The target was RcsB, the NarL-family two-component response regulator of capsule synthesis, from Dyella.

Target sequence: MDERRGNPGRNTSRAAQGSATDEDSVMIRVIVADDHPVVLVGVRTVLERQGDIKVVGEASNGRELIELLKRQPCDVIITDFSMPDEAPDGRTIIAQRHSDGLPLMTLLGTRYADIPVIVLTMLNNVGVLRAIRETGMKGLAYKKSFITDLPQAVRAVKRGDLYVSPGLRERFERRGRVPAVVGTEDLSPCEMEVLRLYGLGKLTVTQIAERLHRSVKTVSTQKRNGMKKLGIQHDSGIGEFMEKLGFR

Starting minibinder: MTIEELEEEADRVEKIIQPAIENGEPITVEVINKIGKFDPEAVEKIKAIIRKSGGKPLSEEDELEVNKRLTNLYLDLRAEIDKLKAEQQ

Here is the predicted structure of the unmutated complex.
């Protein structure tokens, strides 16, 4: 390292020296977590093209991300919202408290609060996006436009600014206020059960009522209340929402 | 190429990349044939990787390489657009 001016990046040295470079003190170090390898490659390609950003680690799920954070310093975390950590047999998702979703976002915002987090998401549901923001995340980047958005997002959150992708920002402004939408952990067990059967199980309200030994009116009310809590406006969106959030 | 033509080419490249990222959709030679005005040499290298599979699904390594090359092509297009817009000012 060249310590001539307290500037680590130019050290120099000749000959048989190790050195820290000025590039290390200027480079924004990023860790990226996503369970989709093509996203990891795309994000790395976009960010490392910038000259001032380097991807210093990659993870495929929240468990790997947390382990990586214990040993790899970084300035910014980019993480996908849904990263199921499936059991080795591939039949079940490992039920880890902080493997993805809002529980992971909360862990990052509390245990790693000194590192700004950008959530990279396919979701455009305003209520869920606001729930993510309430966990203390500094950035929301839309997965459909990350090629153009991520370098700006990384620089913004490194400066201490909040960042929301333009496409997502417009949705927040159009709604005008934070709805009384809570994260998925605030759904009642009954509401979650109905939404899973409807959206993932592909059952009608009548079939759900028969299976759960509830009236059709009760199930319809539970579905509607669950949809309101999640900010879902149309029945057709429930299945995609449940899948994107990683529910089974 | 004009700025407008570059924008259209960049849009076509982005529309190839985005479904692969969102849905894991395979990238085919037919889709790649819709681009190539800006950097035909880069596009031919991408086609060569796809043709090497002989009609079989790409290996994960080749799929990632194709996506990387398309992303770089898109970024090259954006850089050229930005350069030309700056020259107009």
């Amino acid at each position: 390292m060249d310590e001539r001016r307290g500037n680590p990046g130019r050290n120099t040295s000749r000959a048989a020296q190790g050195s820290a470079t000025d590039e290390d003190s200027v480079m924004i170090r990023v860790i990226v977590a996503d369970d989709h390898p093509v996203v990891l490659v795309g994000v790395r390609t976009v960010l490392e093209r910038q000259g001032d950003i380097k991807v210093v680690g990659e993870a495929s799920n929240g468990r790997e991300l947390i382990e990586l954070l214990k040993r790899q310093p970084c300035d910014v975390i980019i993480t996908d919202f849904s990263m199921p950590d499936e059991a080795p047999d591939g039949r079940t998702i490992i039920a880890q408290r902080h493997s993805d979703g809002l529980p992971l976002m909360t862990l990052l915002g509390t245990r790693y609060a000194d590192i700004p987090v950008i959530v990279l998401t396919m979701l455009n549901n305003v209520g869920v996006l606001r729930a993510i923001r309430e966990t203390g995340m500094k950035g929301l980047a839309y997965k459909k436009s990350f090629i153009t958005d991520l370098p700006q997002a990384v620089r913004a959150v490194k400066r201490g600014d909040l960042y929301v992708s333009p496409g997502l920002r417009e949705r927040f402004e159009r709604r005008g206020r934070v709805p009384a939408v809570v994260g998925t952990e605030d759904l009642s067990p009954c509401e979650m059960e109905v939404l899973r059967l409807y959206g993932l199980g592909k059952l009608t309200v009548t079939q759900i009522a028969e299976r759960l030994h509830r009236s059709v009116k009760t199930v319809s009310t539970q579905k509607r209340n669950g949809m309101k809590k999640l900010g879902i406006q149309h029945d057709s969106g429930i299945g995609e929402f449940m899948e994107k959030l990683g529910f089974r | 190429m004009t700025i407008e033509e570059l924008e259209e080419e960049a849009d076509r490249v982005e529309k190839i990349i985005q479904p692969a990222i969102e849905n894991g959709e395979p990238i085919t030679v037919e889709v790649i044939n819709k681009i190539g005005k800006f950097d035909p040499e880069a596009v031919e290298k991408i086609k060569a990787i796809i043709r090497k599979s002989g009609g079989k699904p790409l290996s994960e390594e080749d799929e990632l390489e194709v996506n990387k090359r398309l992303t770089n092509l898109y970024l090259d297009l954006r850089a050229e657009i930005d350069k030309l817009k700056a020259e107009q000012q």

All structures and binding outcomes described here were computed, and none was measured.

In the first round, changing the binder's glutamine 18 to leucine and leucine 75 to tyrosine greatly decreased its predicted affinity. Gln18 had hydrogen-bonded to the backbone of target Lys143 and Lys144, while Leu75 had rested against target Val46 and Arg49. The variant could not be placed reliably, so neither substitution could be singled out.

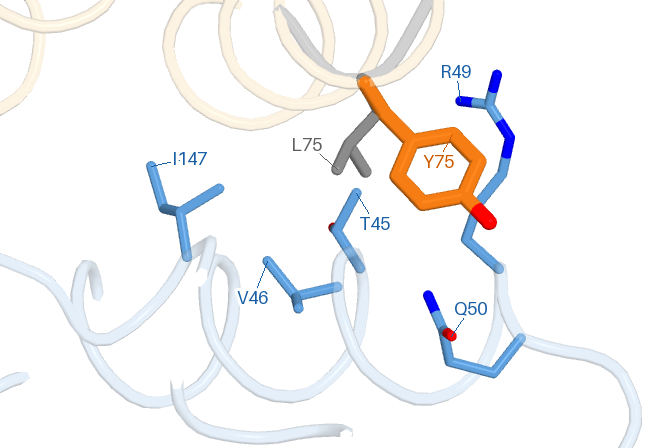
Leucine 75 to tyrosine, laid onto the earlier pose near target Val46 and Arg49, with the old side chain gray, the new one orange and target residues blue. Here and below, any dashes link polar atoms that lie close in one sampled model; only those that persist from model to model count as bonds in the text.

The variant with lysine 68 to arginine and aspartate 76 to glutamate was predicted to lose affinity. Binder residue 68 still met target Val41, and residue 76 kept its salt bridge to target Arg49. With both charges and both partners preserved, the contacts did not explain the loss.

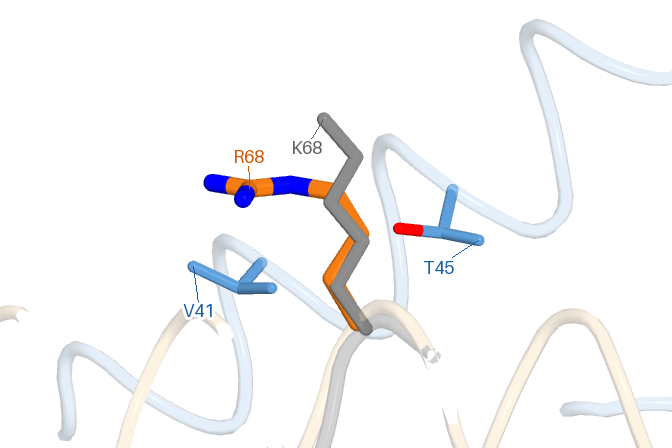
Lysine 68 to arginine, beside target Val41 and Thr45.

When isoleucine 17 to glutamine and threonine 71 to asparagine were modelled, the pair came out far behind the parent sequence. Ile17 had touched target Ile147 and Thr71 target Thr45, but the variant had no dependable binding mode. Polar amides may have been poor replacements at these packing sites.

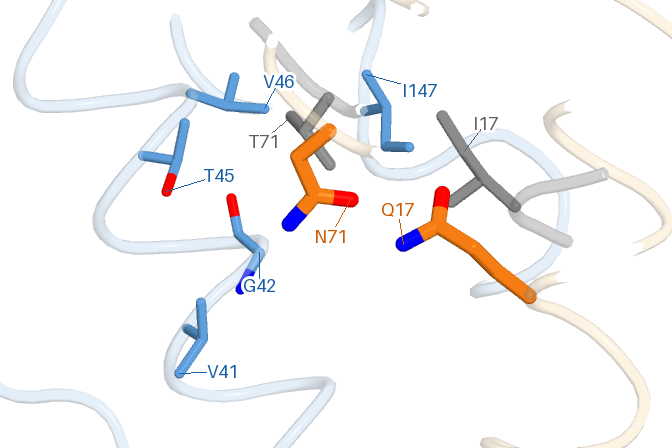
Isoleucine 17 to glutamine and threonine 71 to asparagine, with target Thr45 and Ile147.

Grafting glutamine 18 to tyrosine and alanine 79 to lysine onto the parent sequence improved its predicted grip. Tyr18 lay along the target from Lys144 to Ile147 and hydrogen-bonded to the backbone of Phe146 and Ile147. Binder Ile21 also gained target Val38, while binder Tyr74 lost target Thr148. Lys79 made no lasting contact, so tyrosine was the likelier contributor, though it was not tested alone. Both substitutions were carried forward.

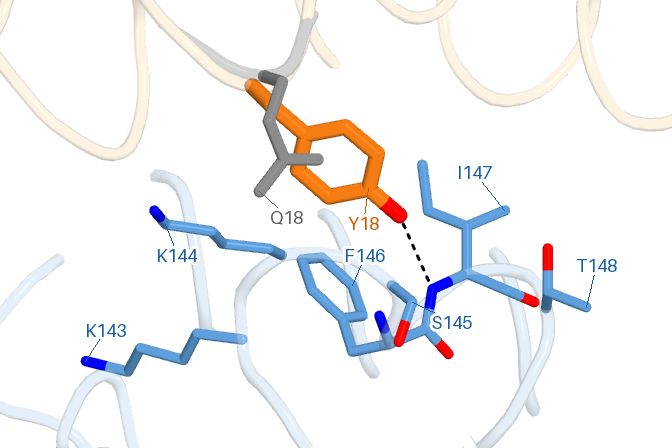
Glutamine 18 to tyrosine, along target Lys143 to Thr148.

After asparagine 67 to arginine and aspartate 76 to leucine, computed affinity was much lower, and no trustworthy complex emerged. The first substitution put a charge where Asn67 had met the target's nonpolar Val38, and the second removed the salt bridge to target Arg49. Either could have been costly.

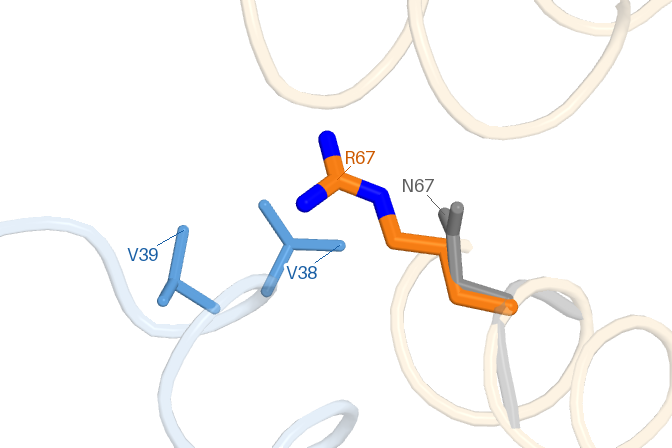
Asparagine 67 to arginine, laid onto the earlier pose beside target Val38 and Val39.

It seemed that tyrosine 18 to leucine left predicted affinity lower. Leu18 touched only target Lys144, giving up the packing along Ser145, Phe146 and Ile147 and the backbone hydrogen bonds. The shorter, branched side chain apparently could not span this stretch.

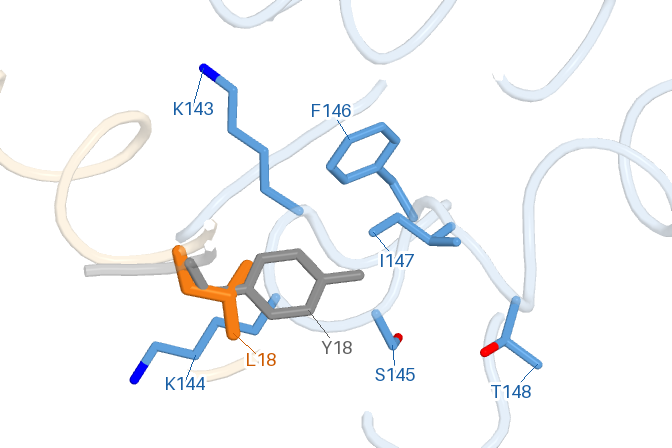
Tyrosine 18 to leucine, along target Lys143 to Thr148.

Within the binder, changing asparagine 67 to methionine increased predicted affinity. Both side chains met target Val38, but a flexible, nonpolar thioether probably suited the valine better than an amide did. Binder Ile21 gained target Val39 and binder Glu63 gained Val38, while binder Lys68 drew back from target Val41. Met67 joined the parent sequence.

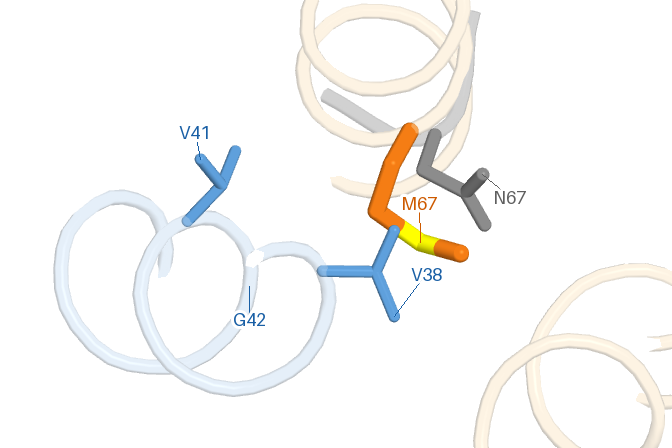
Asparagine 67 to methionine, with target Val38, Val41 and Gly42.

The variant carrying glutamate 60 to aspartate and leucine 75 to valine lost affinity in the model. Glu60 had only grazed target Pro37, and Asp60 found no stable partner. Leu75 had reached target Val46, Arg49 and Ile147, whereas Val75 kept only Arg49. Lost nonpolar packing was a plausible cause, as was the new approach of binder Lys79 to the similarly charged Arg49.

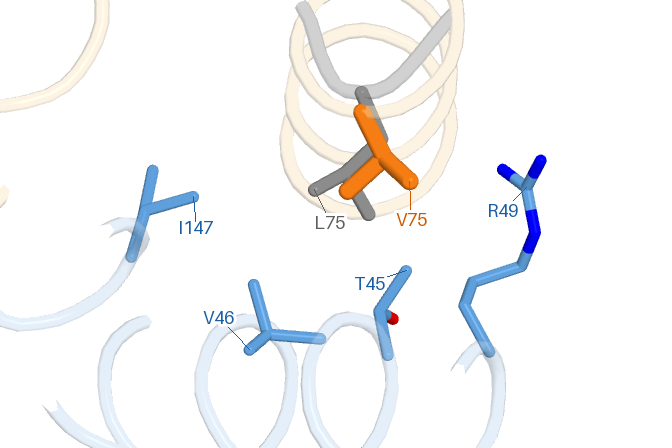
Leucine 75 to valine, with target Val46, Arg49 and Ile147.

When tyrosine 18 to phenylalanine was modelled, it fell behind the parent sequence. The ring still met target Lys144 and Phe146, but the backbone hydrogen bonds and the contacts with Ser145 and Ile147 disappeared. The hydroxyl had presumably anchored the ring along this segment.

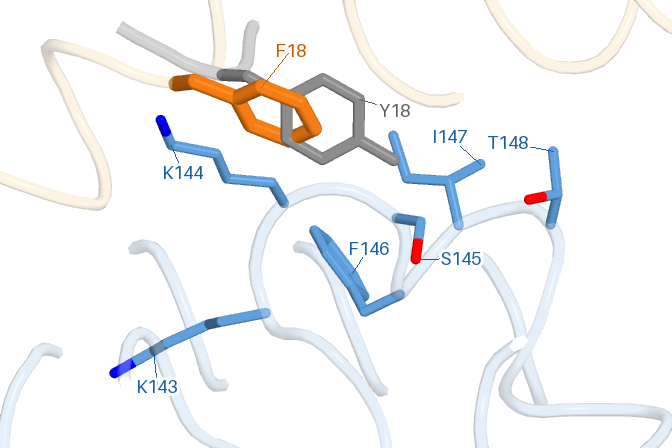
Tyrosine 18 to phenylalanine, along target Lys143 to Thr148.

Introducing lysine 68 to glutamate into the parent sequence sharply loosened its predicted grip. Lys68 had only brushed target Val41 and Thr45. In the variant the binder shifted, and Glu68 lay against target Ile147, hydrogen-bonded to its backbone. Reversing a charge thus appeared to upset the binding mode even at a lightly engaged position.

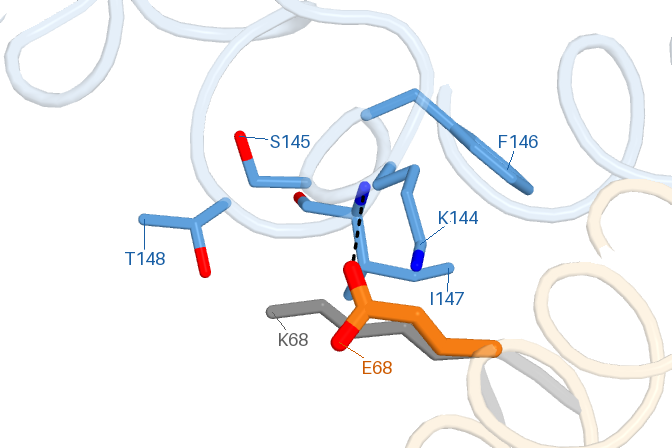
Lysine 68 to glutamate, with the old binder laid onto the new pose near target Lys144 to Thr148.

After isoleucine 21 to valine and leucine 64 to tyrosine, expected affinity was far lower. Val21 kept target Val39 but lost Phe146, and Tyr64 kept target Pro37 and Val41 but lost Val38. One side chain may have been too short and the other too bulky, although the round did not separate them.

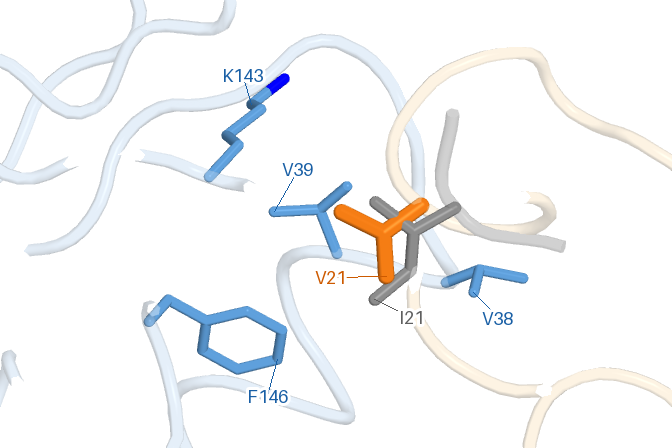
Isoleucine 21 to valine, with target Val39 and Phe146.

Glutamate 22 to glutamine with glutamate 63 to leucine seemed to leave predicted affinity about where it was. Gln22 held target Met122 but released Lys144, and Leu63 met target Val38 as the glutamate had. Neither negative charge looked essential, and the parent sequence was retained.

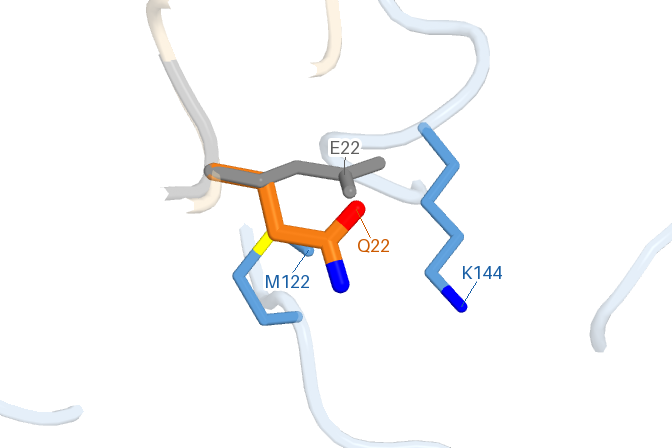
Glutamate 22 to glutamine, with target Met122 and Lys144.

Changing the binder's leucine 75 to glutamine and aspartate 76 to glutamate greatly decreased computed affinity. Gln75 kept the leucine's partners and added a hydrogen bond to target Arg49, and Glu76 preserved the salt bridge. The penalty may have come from burying an amide against target Val46 and Ile147, from the longer acid, or from binder Lys79 again nearing Arg49.

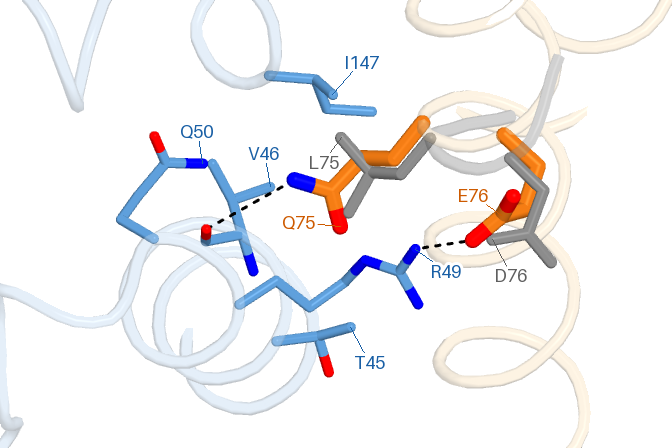
Leucine 75 to glutamine and aspartate 76 to glutamate, with target Val46, Arg49 and Ile147.

The variant with alanine 20 to glutamine and methionine 67 to asparagine was expected to lose affinity. Gln20 only skimmed target Val38, and Asn67 still met it, but the contacts that binder Ile21 and Glu63 had gained with methionine vanished. This mirrored the earlier gain and pointed to position 67.

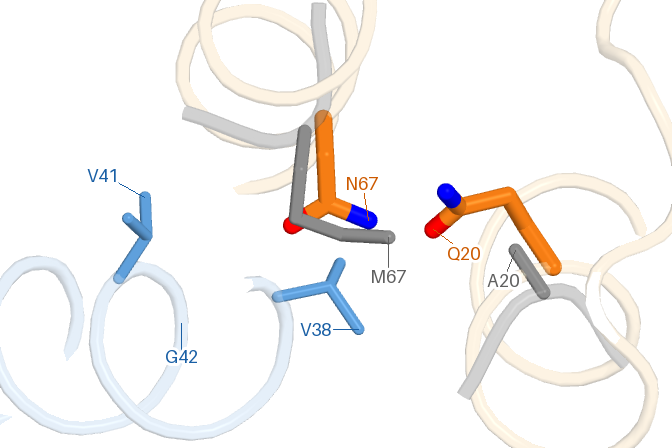
Alanine 20 to glutamine and methionine 67 to asparagine, with target Val38, Val41 and Gly42.

When tyrosine 18 to methionine and threonine 71 to valine were modelled together, they came out ahead of the parent sequence. Met18 lacked the tyrosine's hydrogen bonds but still reached target Lys144, Phe146 and Ile147. Val71 met target Thr45 as threonine had, with a methyl replacing a hydroxyl that may have been costly to bury. Binder Asn72 also gained a backbone hydrogen bond with target Arg49. Both substitutions were kept.

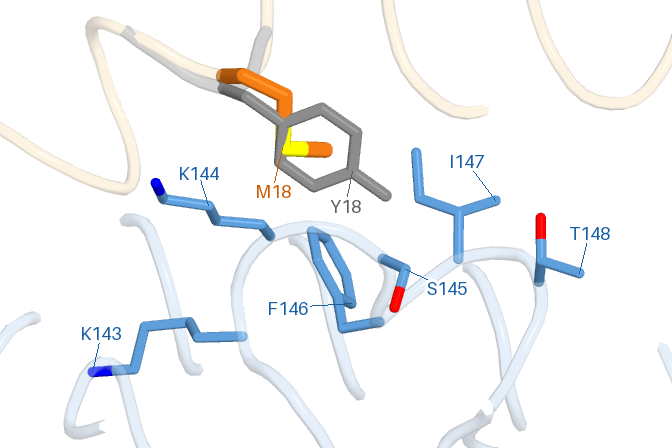
Tyrosine 18 to methionine, along target Lys143 to Thr148.

Grafting asparagine 72 to glutamate onto the parent sequence left its predicted grip essentially unchanged, and the substitution was not adopted. Asn72 had hydrogen-bonded to target Arg49, whereas Glu72 made only glancing contact with Thr45 and Arg49. Those hydrogen bonds apparently offered little net benefit.

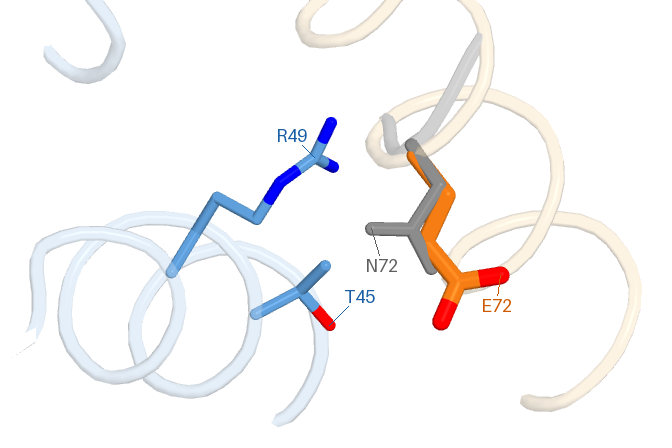
Asparagine 72 to glutamate, with target Thr45 and Arg49.

After methionine 18 to tyrosine and asparagine 72 to glutamate, computed affinity was about the same, and the parent sequence stood. Tyr18 recovered its hydrogen bonds to the backbone of target Phe146 and Ile147, Glu72 again made little contact, and binder Met67 lost target Val38. Since Glu72 alone had been neutral, tyrosine and methionine looked interchangeable, which suggested that Val71 had supplied the earlier gain.

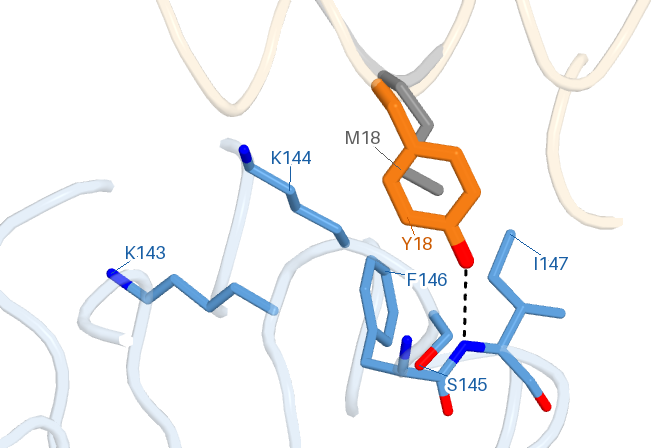
Methionine 18 to tyrosine, along target Lys143 to Ile147.

It appeared that methionine 18 to tyrosine with glutamate 60 to leucine also left predicted affinity roughly where it was. Tyr18 again bonded to the target backbone, and Leu60 settled against target Pro37, which the glutamate had scarcely reached. The added contact brought no evident benefit, and neither substitution was kept.

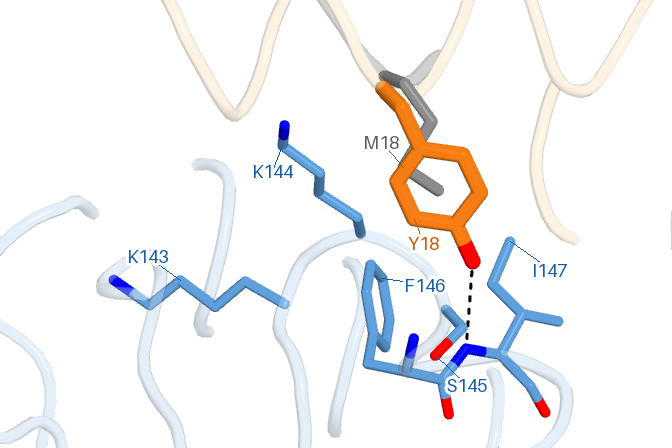
Methionine 18 to tyrosine, with target Lys144, Phe146 and Ile147.

The best design carried glutamine 18 to methionine, asparagine 67 to methionine, threonine 71 to valine and alanine 79 to lysine. It was predicted to bind far better than the starting design, through a confidently modelled interface.

Final sequence: MTIEELEEEADRVEKIIMPAIENGEPITVEVINKIGKFDPEAVEKIKAIIRKSGGKPLSEEDELEVMKRLVNLYLDLRKEIDKLKAEQQ

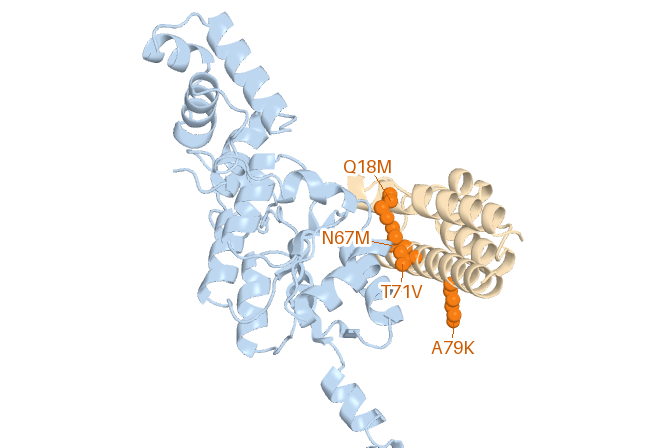
The final complex, with the target pale blue, the binder pale orange and side chains that differ from the start as orange spheres.

The predictions favored a largely nonpolar face formed by the binder's first and fourth helices. On the first, position 18 did best with methionine or tyrosine, which reached from target Lys144 to Ile147 as leucine and phenylalanine did not. Binder Ile17 and Ile21 flanked it, covering target Ile147, Phe146 and Val39. On the fourth, the favored residues were Leu64 and Met67 around target Val38, Val71 against target Thr45, and Leu75 and Asp76 at target Arg49, the aspartate forming a salt bridge. Binder positions 22, 60, 63 and 72 tolerated some change.

The predictions disfavored glutamate at binder position 68. On the weaker evidence of paired substitutions, they also argued against amides at 17, 71 and 75, shorter side chains at 21 and 75, tyrosine at 64 and 75, arginine at 67 and 68, and replacement of Asp76. Overall, they rewarded well-fitted nonpolar side chains more consistently than added hydrogen bonds.